Side-chain replacements in a minibinder against a gammaproteobacterial toxin

The site on this toxin from Gammaproteobacteria poses a mixed chemical problem. A binder has to cover aromatic and aliphatic side chains on the target's helices while also satisfying the charged residues around them and the backbone of a neighbouring strand. All structures and outcomes described here were predicted by computation, and none was measured in the laboratory.

Target sequence: MNRRYQLRQHAKDDLEQIWLYSAKQWGKAQANRYLSQLFHCLNQLADDPGLGTNREDLRPGYYSFSILQHRVFYLPNDTGIDVIAIIHQRMDVKSTNI

Starting minibinder, 72 residues: MPYTEEEYKEMLRESFEDFGAPPDEIEKAVEEFLEIAKDNIQTKFEQAVVIILIYKKTGGSVEEILEQLRKA

This is the structural model for those sequences.
Amino acid sequence: MNRRYQLRQHAKDDLEQIWLYSAKQWGKAQANRYLSQLFHCLNQLADDPGLGTNREDLRPGYYSFSILQHRVFYLPNDTGIDVIAIIHQRMDVKSTNI
Amino acid sequence: MPYTEEEYKEMLRESFEDFGAPPDEIEKAVEEFLEIAKDNIQTKFEQAVVIILIYKKTGGSVEEILEQLRKA
């Protein structure tokens, strides 16, 4: 069953910044591999949205899931997930605007 | 799916035009995208927008965009 995901604009911006940071640190080849791994994990999460942790502490219906060095914040929906933000796992999510 | 296949193709064509792809490469790229996306045009389009934006800012070719999209 092919579930789907959508990326909110913030999530698209987050992915771009993750790529740019990764490319600066490890080069374009590693940045491309990391991005592909993130997309692959997002596909898996869309297929099984229950893998994440409920984040009602942030907003009703929010979930989060750790992927590599990042945490994905999302809302499950009828066809998969709506990806809200992708934030480095060490950042204080309460100080971010998600 | 919030858009028809034809609407996704037109949006993707516009993205490649904005990227600066040569006109003769755009139609081939759209056809290759459809082959890559198969039954999940919506998700693959989301990925394509991110990849195209990255490569517009950092440099790259249409073929590199498609190859990255195949790996995603």
């Amino acid at each position: 069953m092919n579930r789907r995901y959508q990326l909110r604009q913030h999530a698209k911006d987050d992915l771009e910044q993750i790529w740019l940071y990764s490319a600066k640190q490890w080069g374009k080849a590693q940045a491309n591999r990391y991005l592909s791994q993130l997309f692959h994990c997002l596909n898996q999460l869309a297929d099984d949205p229950g893998l994440g942790t409920n984040r009602e502490d942030l907003r009703p219906g929010y979930y989060s899931f750790s992927i590599l060095q990042h945490r994905v914040f999302y809302l499950p929906n009828d066809t998969g997930i709506d990806v809200i933000a992708i934030i480095h796992q060490r950042m204080d999510v309460k100080s971010t605007n998600i | 799916m919030p858009y028809t296949e034809e609407e996704y193709k037109e949006m993707l064509r516009e993205s490649f035009e904005d990227f600066g792809a040569p006109p003769d490469e755009i139609e081939k790229a759209v056809e290759e995208f459809l082959e890559i996306a198969k039954d999940n045009i919506q998700t693959k389009f989301e990925q394509a927008v991110v990849i195209i934006l990255i490569y517009k800012k950092t440099g790259g070719s249409v073929e590199e965009i498609l190859e990255q999209l195949r790996k995603a």

The starting design engaged mainly through helix 3. Its Thr43 and Glu46 hydrogen-bonded to the target strand, Gln47, Val50 and Ile51 met target Phe39, and Ile54 and Thr58 lay against target Trp19. Helix 4 added polar contacts through Gln68. Each variant was made from, and compared with, the best design so far, called the baseline.

The N40S+Q68R variant ranked far worse than the baseline. Binder Asn40, in a loop, had only grazed target Arg3 and Arg4, whereas Gln68 had hydrogen-bonded to target Ser36 and the backbone of Asn32. The variant could not be placed reliably on the target. A long, charged arginine may have fitted poorly where the amide sat, but the effects of the two replacements could not be separated.

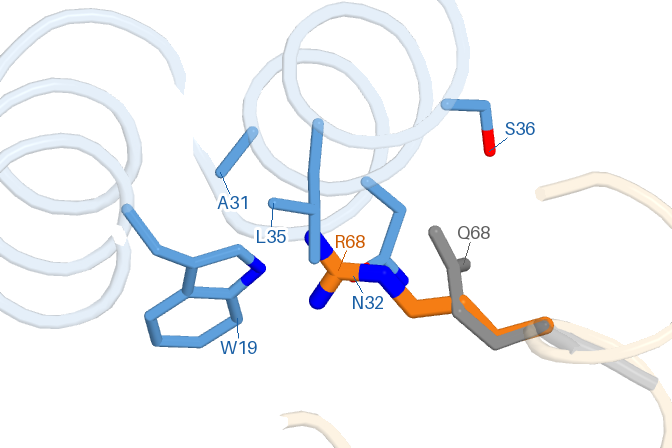
Q68R overlaid on the earlier design's pose, with the old side chain gray, the new one orange, and target Trp19, Asn32, Leu35 and Ser36 blue. Only one of the repeated predictions is pictured each time, with dashes for its possible hydrogen bonds; the description keeps to bonds found in a majority of the models.

T43Q was predicted to weaken binding greatly. Threonine at this helix 3 position had rested against target Tyr5 and hydrogen-bonded to its backbone, and with glutamine no dependable binding mode emerged. The longer side chain probably lacked room so close to the strand.

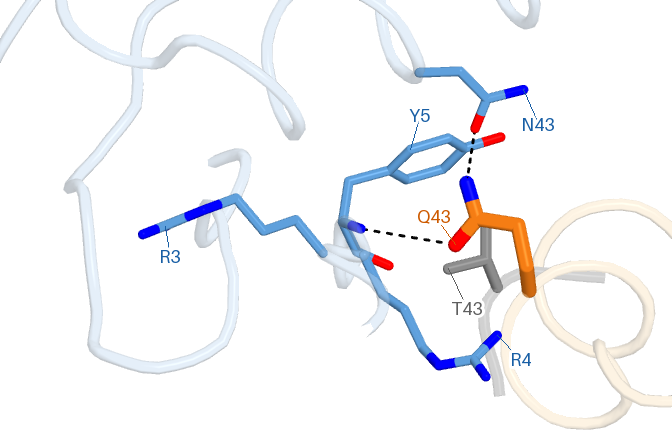
T43Q beside target Arg3, Arg4, Tyr5 and Asn43.

With N40E, the modelled interaction became weaker. The binder's loop residue exchanged its marginal contact with target Arg3 and Arg4 for an equally marginal one with Asn2. Glutamate formed no salt bridge despite the nearby arginines, although such faint contacts did not explain the decline.

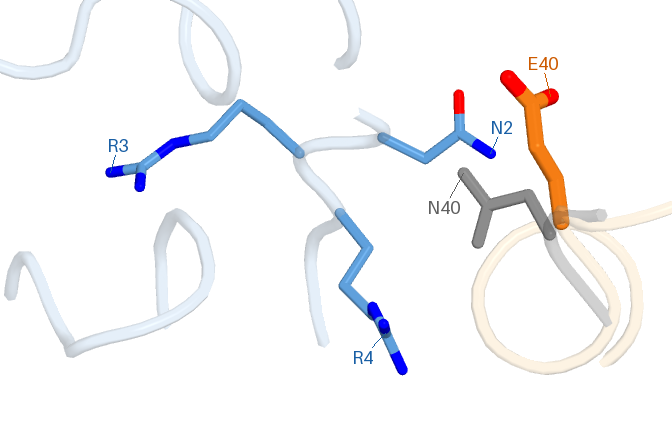
N40E near target Asn2, Arg3 and Arg4.

The N40D variant was expected to be a much weaker binder. Aspartate kept the shape of the loop asparagine while adding a negative charge, yet the complex was no longer modelled with confidence. Both acids thus fared worse than the neutral amide, suggesting that negative charge was unwelcome here even beside a basic stretch of the target.

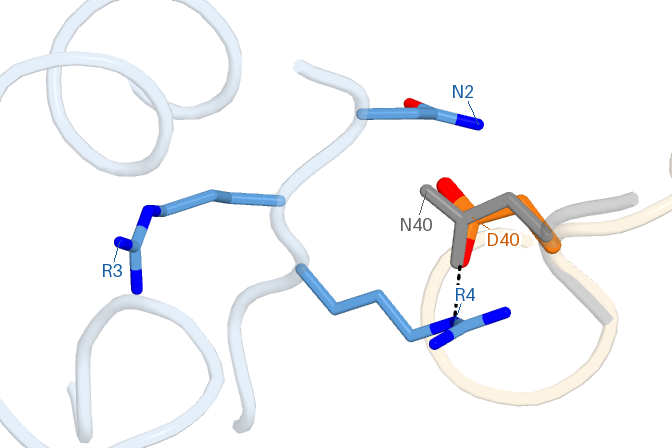
N40D with target Asn2, Arg3 and Arg4.

K71A was predicted to strengthen binding greatly and was carried into the baseline. Lysine and alanine at this helix 4 position both merely brushed target Ser36, while elsewhere binder Asp39 gained a hydrogen bond to target Asn2. Removing a long, flexible cation from the rim may have let the binder settle more favorably, but the local contacts did not account for so large a gain.

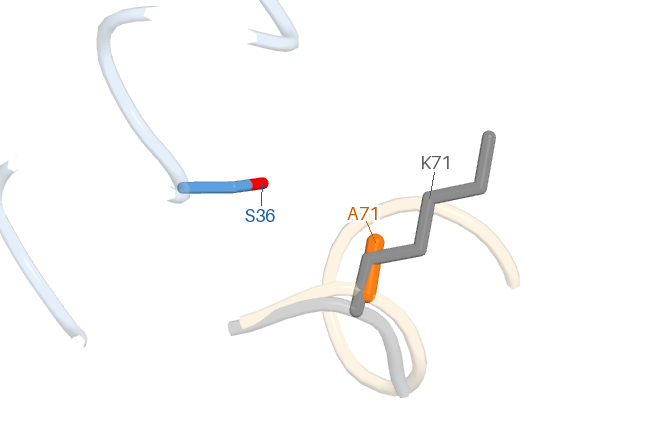
K71A next to target Ser36.

K57R+S61D was expected to reduce affinity. Lys57 in helix 3 had both lain against target Glu16 and formed a salt bridge with it, and arginine kept only the salt bridge. Binder loop position 61 made no persistent target contact as either residue, and the bond from binder Asp39 to target Asn2 disappeared. Poorer packing was a plausible cause, though an indirect effect of the new aspartate remained possible.

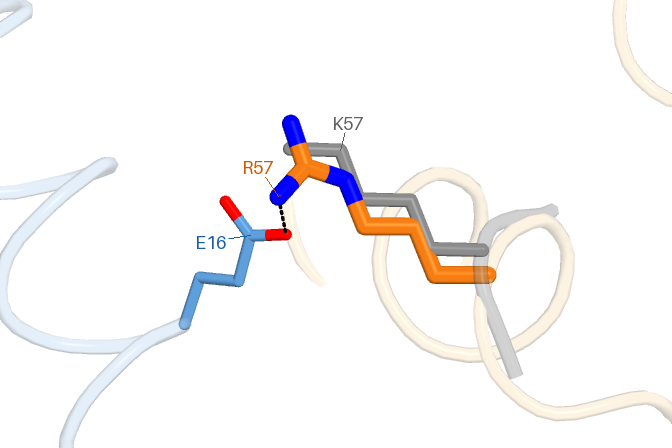
K57R opposite target Glu16.

The I54Y variant ranked far worse. Ile54 of helix 3 had fitted against target Glu16 and Trp19, and tyrosine left the binder without a well-defined position. A space suited to a compact, branched hydrocarbon probably could not take a large ring with a polar tip.

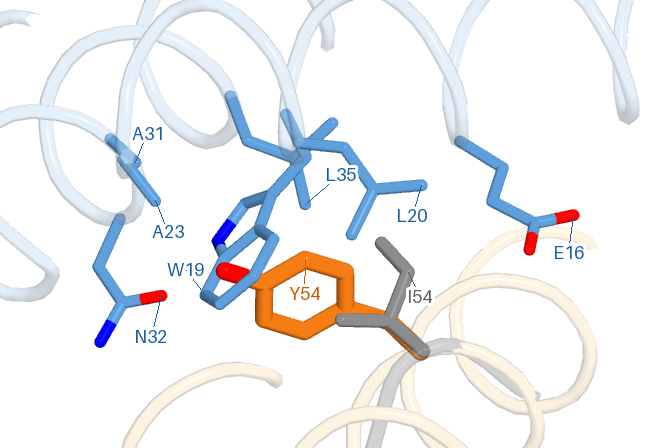
I54Y superimposed on the earlier design's pose, among target residues including Glu16, Trp19, Leu20 and Leu35.

E46L made the modelled interaction much weaker. Binder Glu46 had contacted target Gln6 and Leu7, hydrogen-bonded to the Leu7 backbone and formed a salt bridge with Lys12, linking helix 3 to both a strand and a helix of the toxin. Leucine can supply neither kind of polar interaction, which likely explained why no reliable complex was obtained.

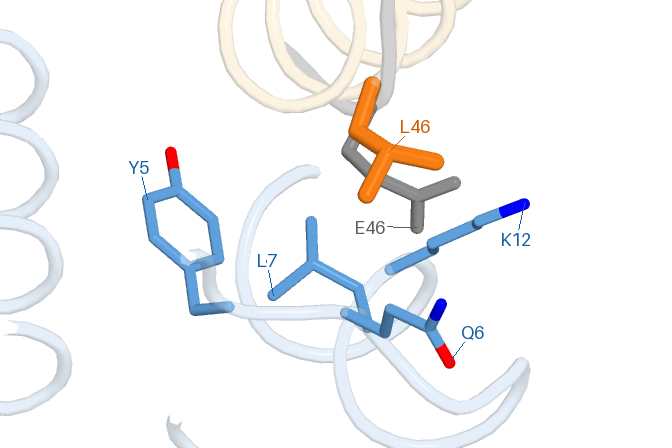
E46L beside target Tyr5, Gln6, Leu7 and Lys12.

Q47E was expected to reduce affinity sharply. Like the glutamine in helix 3, glutamate hydrogen-bonded to target Tyr5 and touched Phe39, and it also packed against Tyr5. Binder Asp39 and Asn40 gained hydrogen bonds to target Arg4, while binder Gln42 lost its contact there. These contacts did not explain the result; one possibility was the cost of stripping water from a carboxylate held among aromatic rings.

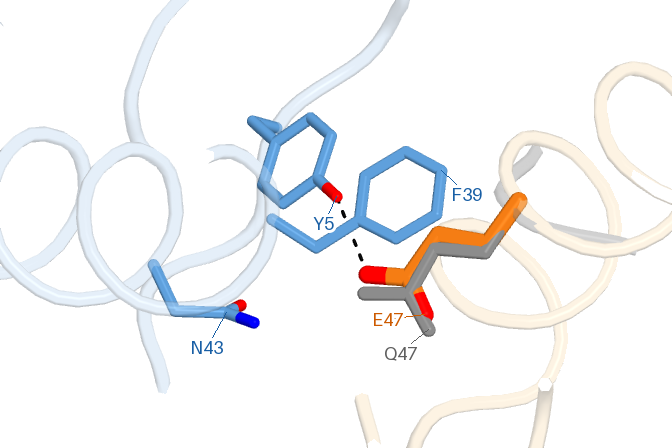
Q47E with target Tyr5, Phe39 and Asn43.

E46D was expected to enhance affinity, and it joined K71A in the baseline. The shorter acid preserved the hydrogen bond to the target Leu7 backbone and the salt bridge with Lys12, and it now packed against Lys12 in place of Gln6. Binder Asp39 and Asn40 engaged target Arg4 as binder Gln42 let go, but a similar shift had accompanied Q47E and so was not a sufficient explanation. Aspartate may have held the same polar partners with less flexibility to lose.

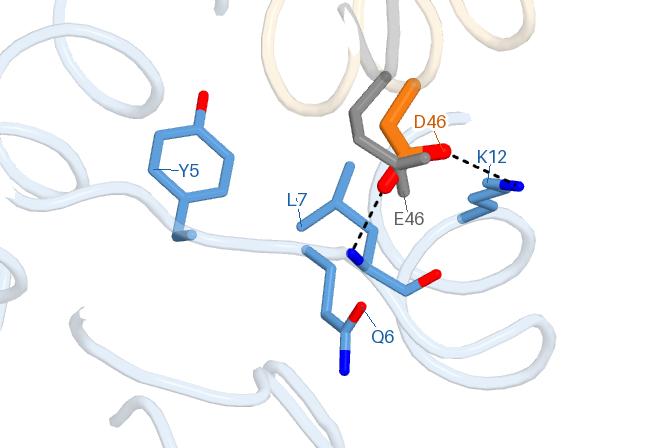
E46D alongside target Tyr5, Gln6, Leu7 and Lys12.

The Y55F variant was expected to be a weaker binder. Tyr55 in helix 3 had hydrogen-bonded to target Asn32, which phenylalanine scarcely reached, and binder Asn40 also lost its hold on target Arg4. Because the replacement removed only the hydroxyl, that group appeared to contribute something the ring alone could not.

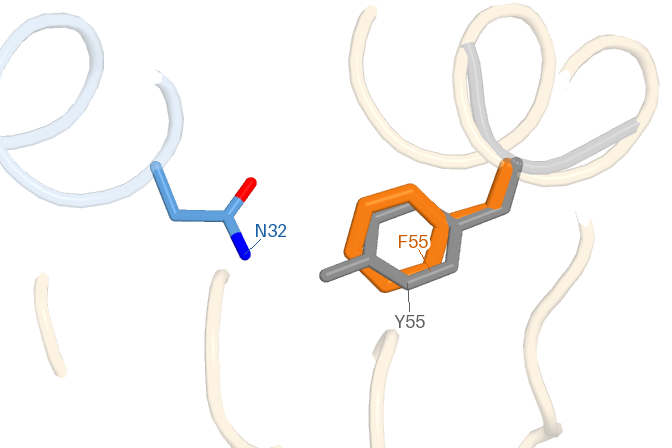
Y55F near target Asn32.

T43V+L53R ranked better, and both replacements were carried forward. In helix 3, valine gave up threonine's hydrogen bond to the target Tyr5 backbone but nestled against Arg4 and Tyr5, and binder Gln42 now bonded to that backbone instead. Binder Leu53, which by this stage had no lasting target contact, became an arginine that formed salt bridges with target Asp13 and Glu16 and lay along Glu16. The contacts of binder Asp39 and Asn40 with target Arg4 were lost. The gain could have come from the strand packing, the charge pairing or both.

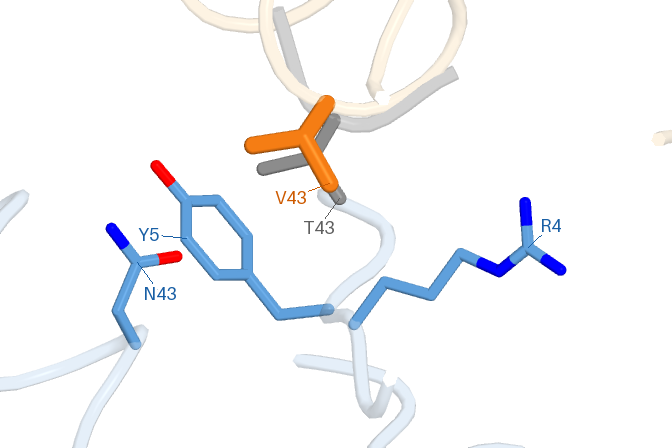
T43V beside target Arg4, Tyr5 and Asn43.

D46I+Q47P was predicted to weaken binding severely, and the variant had no trustworthy placement. Isoleucine removed the carboxylate that had engaged target Leu7 and Lys12. Proline removed the amide that had bonded to target Tyr5 and, lacking a backbone NH, may also have distorted helix 3. Either change might have sufficed.

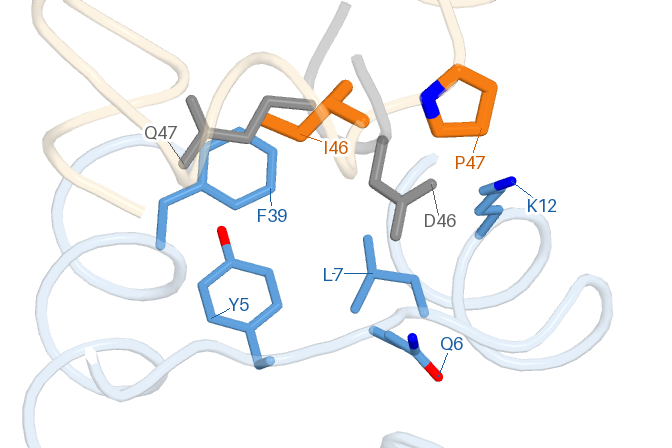
D46I+Q47P overlaid on the earlier design's pose, with target Tyr5, Gln6, Leu7, Lys12 and Phe39.

With V49Y+A72N, the modelled interaction was essentially unchanged, and the baseline was retained. In helix 3, Val49 had hardly touched target Lys12, whereas tyrosine leaned on Lys12 and Gln9 and hydrogen-bonded to Gln9. At the binder's C terminus, Asn72 kept alanine's contact with target Phe39 and added a hydrogen bond to Ser36. Binder Tyr55 also reached target Lys28. However, binder Val50 and Ile51 lost contact with target Phe39, and binder Gln68 lost its bond to target Ser36, so gains at the edge may have been cancelled by these losses.

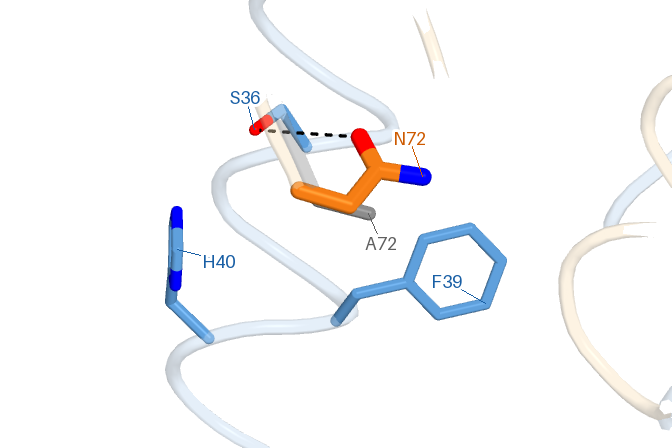
A72N near target Ser36, Phe39 and His40.

Q68L ranked about level with the baseline and was not adopted. Leucine in helix 4 still rested on target Asn32 but could not reproduce glutamine's hydrogen bonds. Meanwhile, binder Glu64 formed a salt bridge with target Lys28, binder Tyr55 packed against that lysine, and the backbone of binder Ala71 bonded to target Ser36. The glutamine's polar contacts therefore seemed replaceable, perhaps because its neighbours compensated.

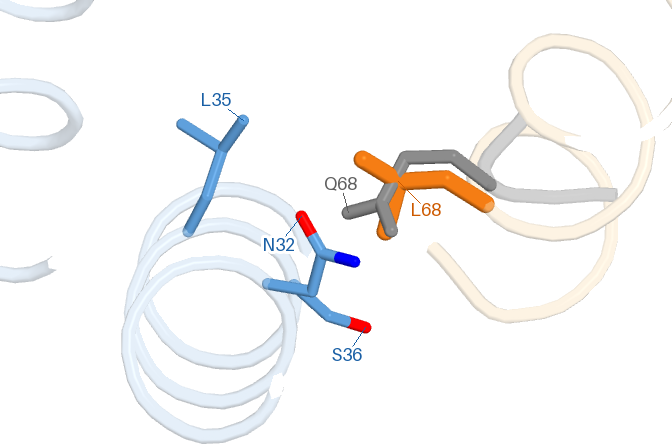
Q68L with target Asn32, Leu35 and Ser36.

The V43K variant was expected to be a far weaker binder. Lysine stayed against target Tyr5 and reached target Asn43 with a hydrogen bond, but it lost valine's packing on Arg4, and binder Val50 came away from target Phe39. Together with T43Q, this suggested that the position accommodated short, β-branched side chains much better than long ones.

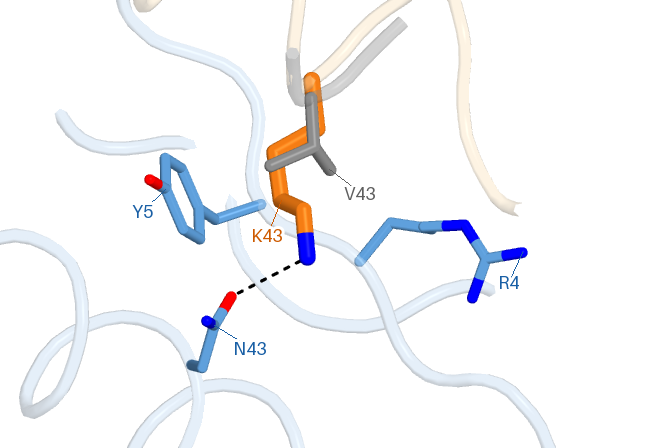
V43K among target Arg4, Tyr5 and Asn43.

R53K left predicted affinity about the same, so arginine was kept. Lysine at this helix 3 position only skimmed target Gln9, Asp13 and Glu16, without arginine's salt bridges. Those specific pairings thus seemed dispensable. A positive charge near the acidic patch may have been enough, or T43V may have supplied much of the earlier joint gain.

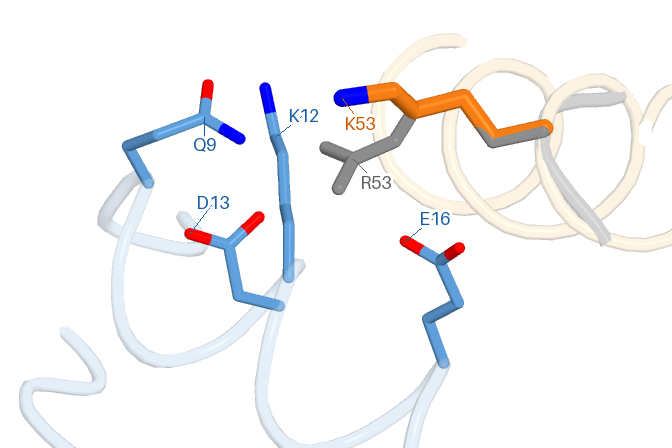
R53K facing target Gln9, Lys12, Asp13 and Glu16.

The best design overall carried T43V+E46D+L53R+K71A. It ranked far better than the starting minibinder, and its interface was predicted with confidence.

Final sequence: MPYTEEEYKEMLRESFEDFGAPPDEIEKAVEEFLEIAKDNIQVKFDQAVVIIRIYKKTGGSVEEILEQLRAA

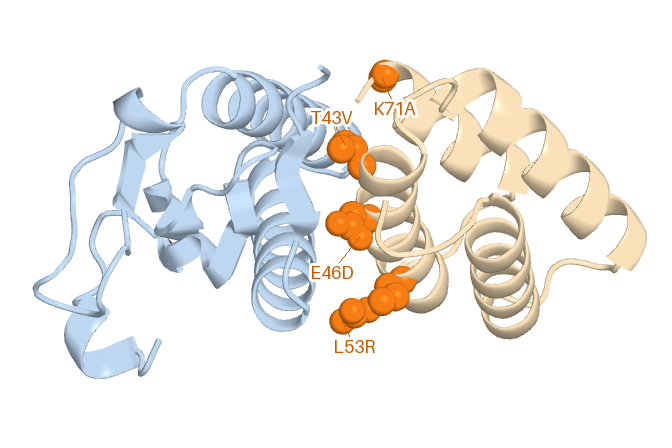
The whole final complex, with the target pale blue, the binder pale orange and the side chains that differ from the start shown as orange spheres.

The predictions favored an interface carried by binder helix 3. Near the target strand, they favored a small, β-branched residue at position 43, a neutral amide at 47 against target Tyr5 and Phe39, and a carboxylate at 46, preferably aspartate, to engage the target's Leu7 backbone and Lys12. Along the target helices, the best design kept compact hydrophobic residues at binder positions 50, 51 and 54 over target Leu15, Phe39 and Trp19, although only 54 was varied. It also kept the hydroxyl of binder Tyr55 for target Asn32, and it faced the acidic patch with Lys57 and a cation at 53, where arginine and lysine ranked alike. On helix 4, alanine was strongly preferred to lysine at 71, and position 68 accepted glutamine or leucine. The predictions disfavored long side chains at 43, acids at 40 or 47, loss of the acid at 46 and a bulky ring at 54, and they offered no reward for extra peripheral contacts that came at the expense of packing on target Phe39.